Researcher: The target is a DUF1579 domain-containing protein from Hyphomicrobiales.

Target sequence: MPEPTAEHRWLERFVGTWTMTGHDGVGSWVETIRSIGGLWVIAEGEGEMGGCGRHTTVMTIGFDPAKGRFLGTFLGSMMTHLWIYEGVLDGDRLVLDTVGPDMSSSGGLKRFQDIIELMPDGSRRLTSLIETDDGTWKTFMEAAYSRA

Starting minibinder: GLREILEEADETDVEEFVKRFVAEAIEELPEGELKVEDIKEFIEYLADKGYNEEELRDLLSFENLNFDFSSAQFFYFFFLRQRIQPLWREYFSQ

Modeller: All structures and binding effects here are computed rather than measured, so they may be mistaken.

Researcher: What does L29I do in the binder's second helix?

Modeller: It brings a large predicted loss. Leu29 rests against the target's Cys52, whereas isoleucine only grazes Cys52 and Gly51. The binder's Tyr76 also loses contact with Cys52 and its hydrogen bond to the target's Met49 backbone. Isoleucine is equally hydrophobic but branches nearer the backbone, so shape probably matters here.

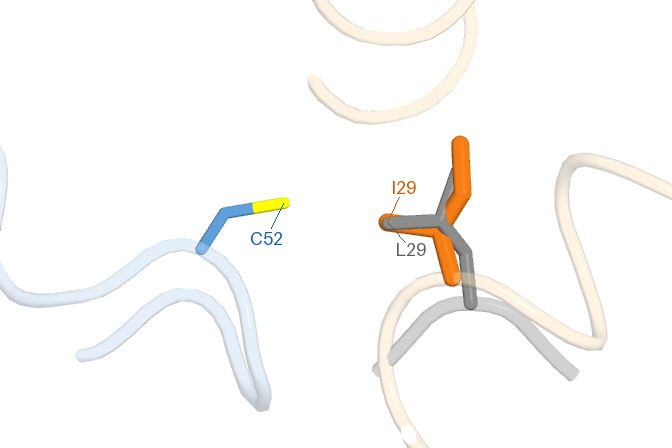
L29I beside the target's Cys52, with the old side chain gray, the new one orange and target residues blue. Throughout, dashed lines are the polar contacts of just the one model drawn; only those that persist from model to model count as bonds in the text.

Researcher: What about F62H and F69H in the binder's loop, together with F78L and F79Y in its fifth helix?

Modeller: This candidate ranks far worse, and has no reliable placement on the target. All four phenylalanines touch the target: Phe62 at Asp102, Phe112, Ile130 and Phe140, Phe69 at Met141, Phe78 at Met79, and Phe79 at Met49, Cys52, His55 and Met78. More polar rings may suit these largely hydrophobic surfaces poorly, but no single substitution can be blamed.

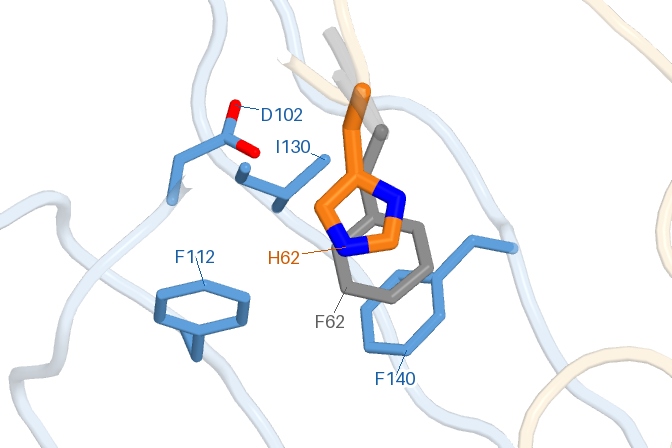
F62H with the target's Asp102, Phe112, Ile130 and Phe140.

Researcher: And F62Y on its own?

Modeller: The modelled interaction gets weaker. Tyrosine touches the same target residues as phenylalanine, but the backbone hydrogen bonds from binder positions 62 and 63 to the target's Asp102 disappear. Accommodating the extra hydroxyl may nudge the loop out of position.

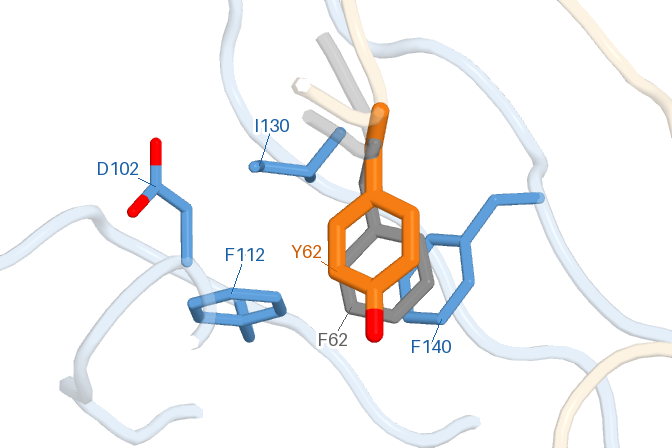
F62Y among the target's Asp102, Phe112, Ile130 and Phe140.

Researcher: How does L29D compare with the starting design?

Modeller: It is predicted to impair binding severely, leaving the binder's position uncertain. Aspartate puts a short, charged group where leucine meets the target's Cys52. Taken with the isoleucine result, this suggests the spot needs both leucine's nonpolar character and its shape.

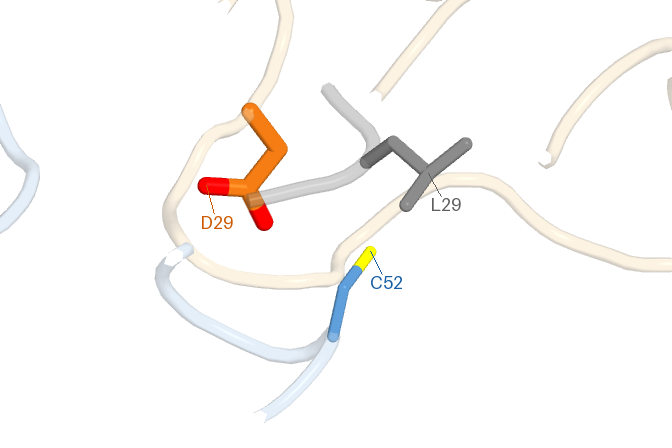
L29D laid onto the earlier design's pose, next to the target's Cys52.

Researcher: What happens with F74Y, in the fifth helix?

Modeller: It ranks worse. Either ring lies against the target's Phe140 and Met141, where a hydroxyl has no evident partner. The binder's Glu63 loses its backbone hydrogen bond to the target's Asp102, so part of the cost may be indirect.

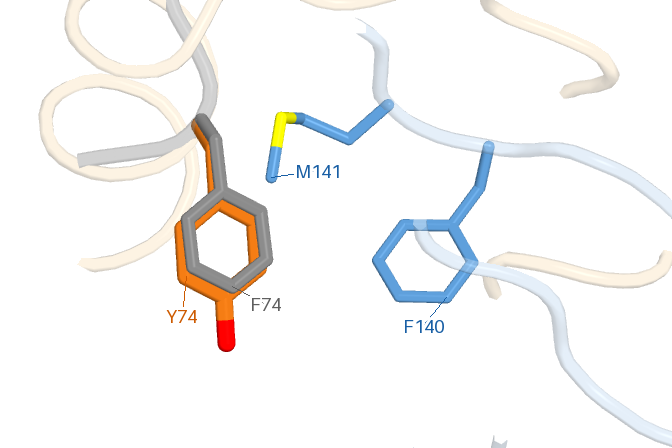
F74Y against the target's Phe140 and Met141.

Researcher: And R81L, further along that helix?

Modeller: Predicted binding is essentially unchanged, so the starting design remains the best design so far. Arginine contacts the target's Met103, and leucine reaches both Met103 and Ser104. The backbone of binder residues 60 and 61 gains hydrogen bonds to Ser104, while that of 62 and 63 loses them to Asp102. These shifts may cancel.

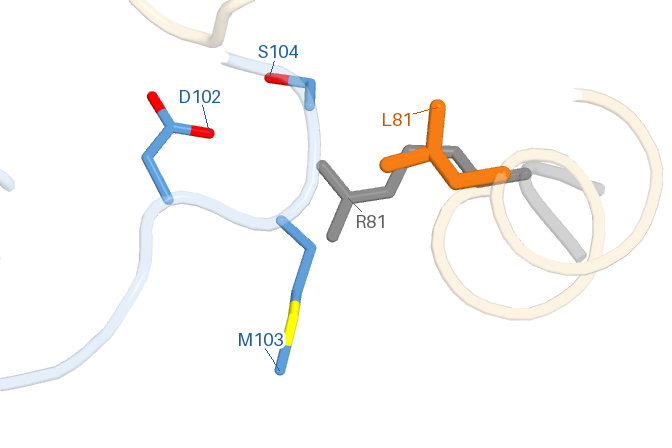
R81L near the target's Asp102, Met103 and Ser104.

Researcher: What does F62L do in the loop?

Modeller: It gives a predicted gain and becomes the best design so far. Leucine gives up the ring's contacts with the target's Phe112 and Ile130 but keeps Asp102 and Phe140. The backbones of binder Leu62 and Leu65 now hydrogen-bond to the target's Lys138, and the binder's Phe78 and Trp88 reach the target's Met78 and Met103, respectively. A smaller hydrophobic side chain may let the loop settle more closely.

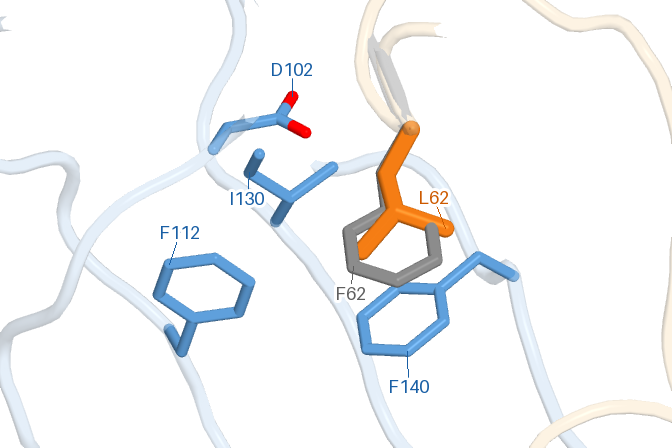
F62L with the target's Asp102, Phe112, Ile130 and Phe140.

Researcher: With Leu62 in place, what about E27F in the second helix?

Modeller: The modelled interaction gets much weaker. Neither side chain makes a lasting contact with the target. Nearby, though, the binder's Leu29 leaves the target's Cys52, and its Pro30 loses both contact with Val26 and a backbone hydrogen bond to Gly51. The bulky ring may disturb how this helix sits.

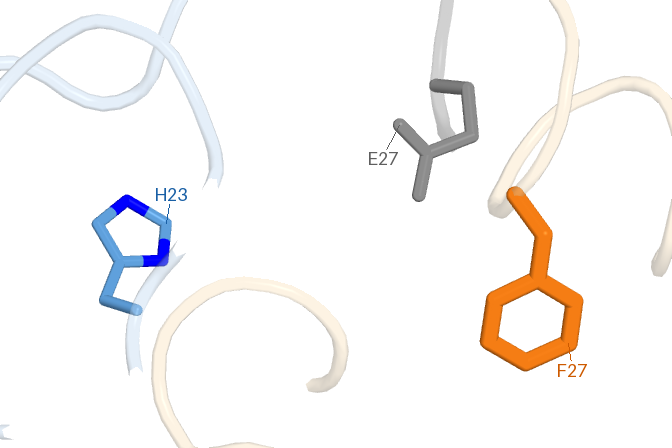
E27F with the target's His23.

Researcher: How does D68R fare, back in the loop?

Modeller: There is a large predicted loss, and no dependable arrangement of the complex. The binder's Asp68 lies near the target's Glu142, so a positive charge might seem a remedy for repulsion. The result suggests that aspartate does something more valuable, perhaps shaping the loop ahead of the fifth helix.

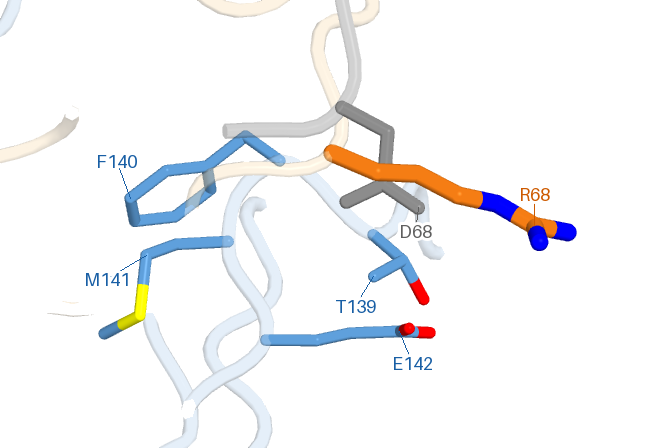
D68R laid onto the earlier design's pose, beside the target's Thr139, Phe140, Met141 and Glu142.

Researcher: And D68F at the same position?

Modeller: It ranks far worse. The like-charge pairing with the target's Glu142 goes, but phenylalanine finds no stable partner and the binder shifts. The binder's Pro30 leaves the target's Val26, Arg57 leaves Met103, and Leu62 loses its hydrogen bond to Lys138. Such scattered losses fit a structural role for aspartate.

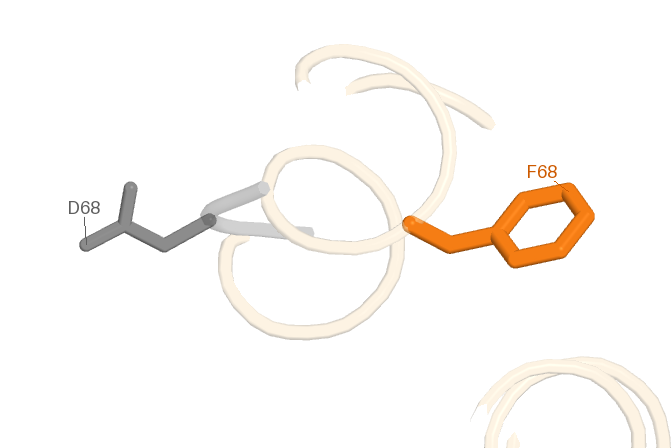
D68F with the old binder laid onto the new pose, and no target residue close enough to draw.

Researcher: What about L60Q, in the fourth helix?

Modeller: Predicted binding drops sharply, and the binder has no well-defined placement. Leu60 only brushes the target's Met103, which doesn't explain so large an effect. It may support the binder's own hydrophobic packing, a job that polar glutamine would do poorly.

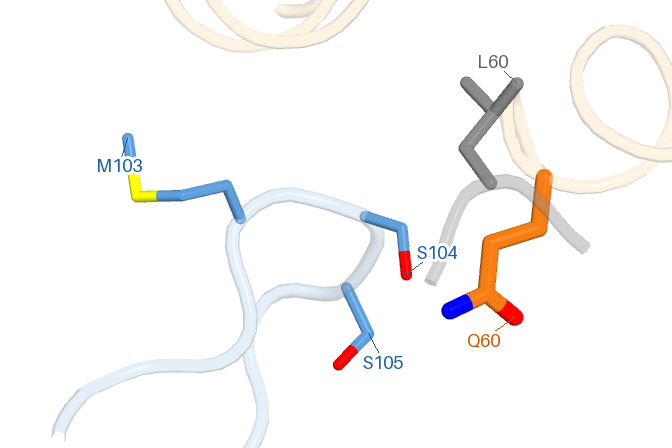
L60Q near the target's Met103, Ser104 and Ser105.

Researcher: What does A72L do in the fifth helix?

Modeller: It is predicted to improve binding, and joins Leu62 in the best design so far. Alanine scarcely reaches the target's Met20 and Met49, while leucine nestles against both, plus His23 and Gly27. The binder's Phe75 also meets the target's Trp29, and its Glu31 meets Val26. The longer side chain appears to fill hydrophobic space that alanine leaves open.

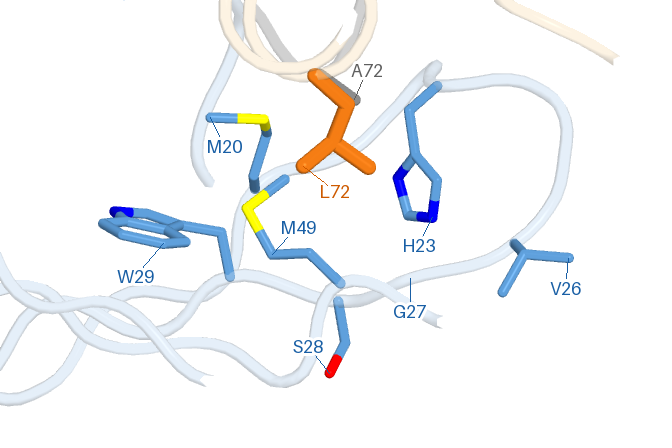
A72L among the target's Met20, His23, Val26, Gly27, Ser28, Trp29 and Met49.

Researcher: On that background, how does D68V do?

Modeller: The predicted loss is large, with no trustworthy placement for the binder. Valine removes the negative charge near the target's Glu142, yet fares badly, as arginine and phenylalanine do. Short, polar aspartate often stabilizes turns, which could account for all these results, though the contacts don't establish it.

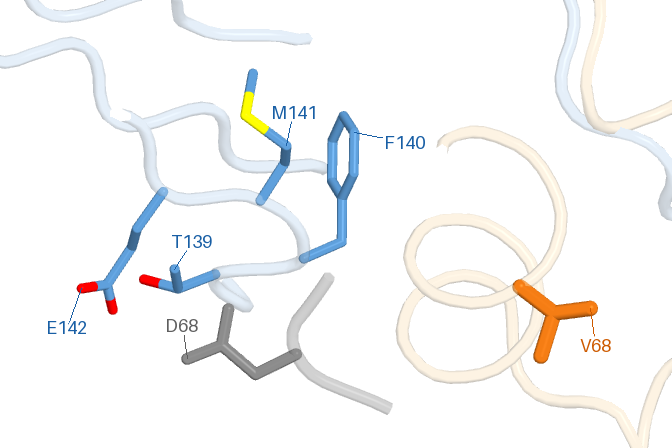
D68V laid onto the earlier design's pose, alongside the target's Thr139, Phe140, Met141 and Glu142.

Researcher: And R81M in the fifth helix?

Modeller: It ranks about level with the best design so far and isn't adopted. Arginine lies against the target's Met103, whereas methionine only skims Met103 and Ser104. Binder residues 57, 60 and 61 gain backbone hydrogen bonds to Ser104, but the loop loses such bonds to the target's Asp102 and Lys138. As with leucine here, it looks like an even trade.

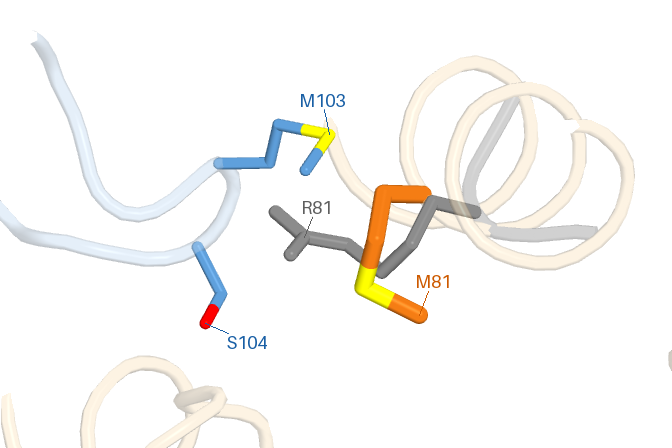
R81M beside the target's Met103 and Ser104.

Researcher: What about F67I in the loop, combined with S71L, Q73E and R81M in the fifth helix?

Modeller: The modelled interaction gets stronger, and all four are kept. Ser71 touches the target's Met20 and forms a backbone hydrogen bond with Glu142. Leu71 lacks that bond but contacts Met20, Trp29 and Met141. Position 67 just grazes the target's Phe140 either way, and position 73 has no lasting target contact. Met81 rests on the target's Ser104 instead of Met103, and binder residues 60 and 61 gain backbone hydrogen bonds to Ser104.

Leu71's hydrophobic fit is a plausible contributor, especially as R81M alone is neutral, but the credit belongs to the combination.

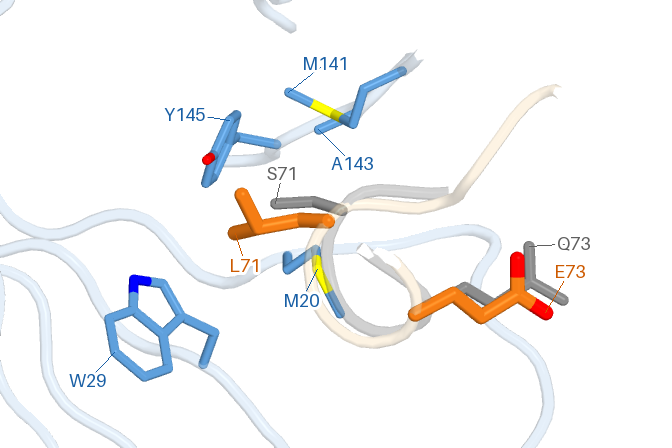
S71L and Q73E with the target's Met20, Trp29, Met141, Ala143 and Tyr145.

Researcher: Which design is best overall?

Modeller: The one carrying F62L, F67I, S71L, A72L, Q73E and R81M. It ranks far better than the start, and its interface is predicted with confidence.

Final sequence: GLREILEEADETDVEEFVKRFVAEAIEELPEGELKVEDIKEFIEYLADKGYNEEELRDLLSLENLNIDFSLLEFFYFFFLMQRIQPLWREYFSQ

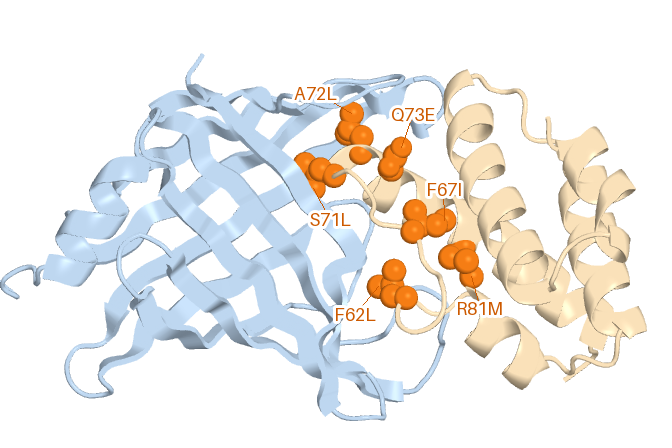
The whole final complex, with the target pale blue, the binder pale orange and side chains that differ from the start as orange spheres.

Researcher: What does this target want from a binder?

Modeller: The predictions favor a hydrophobic helix face against the target's methionine-rich surface. Leucines at binder positions 71 and 72 cover Met20 and Trp29, with the evidence clearest for 72. Phe74 lies on the target's Phe140 and Met141, while Phe75, Tyr76, Phe78 and Phe79 together cover Met49, Cys52, Met78 and Met79. The binder's Leu29 and Pro30 hold the edge around the target's Val26, Gly51 and Cys52.

In the binder's loop, they favor leucine over an aromatic ring at 62, and backbone hydrogen bonds to the target's Asp102, Ser104, Lys138, Phe140 and Glu142. The binder's Glu63 adds a salt bridge to the target's Lys110. Position 81 tolerates arginine, leucine or methionine.

The predictions disfavor tyrosine at binder positions 62 and 74, isoleucine or aspartate at 29, phenylalanine at 27 and glutamine at 60. They also favor keeping the binder's Asp68, despite the like charge nearby on the target.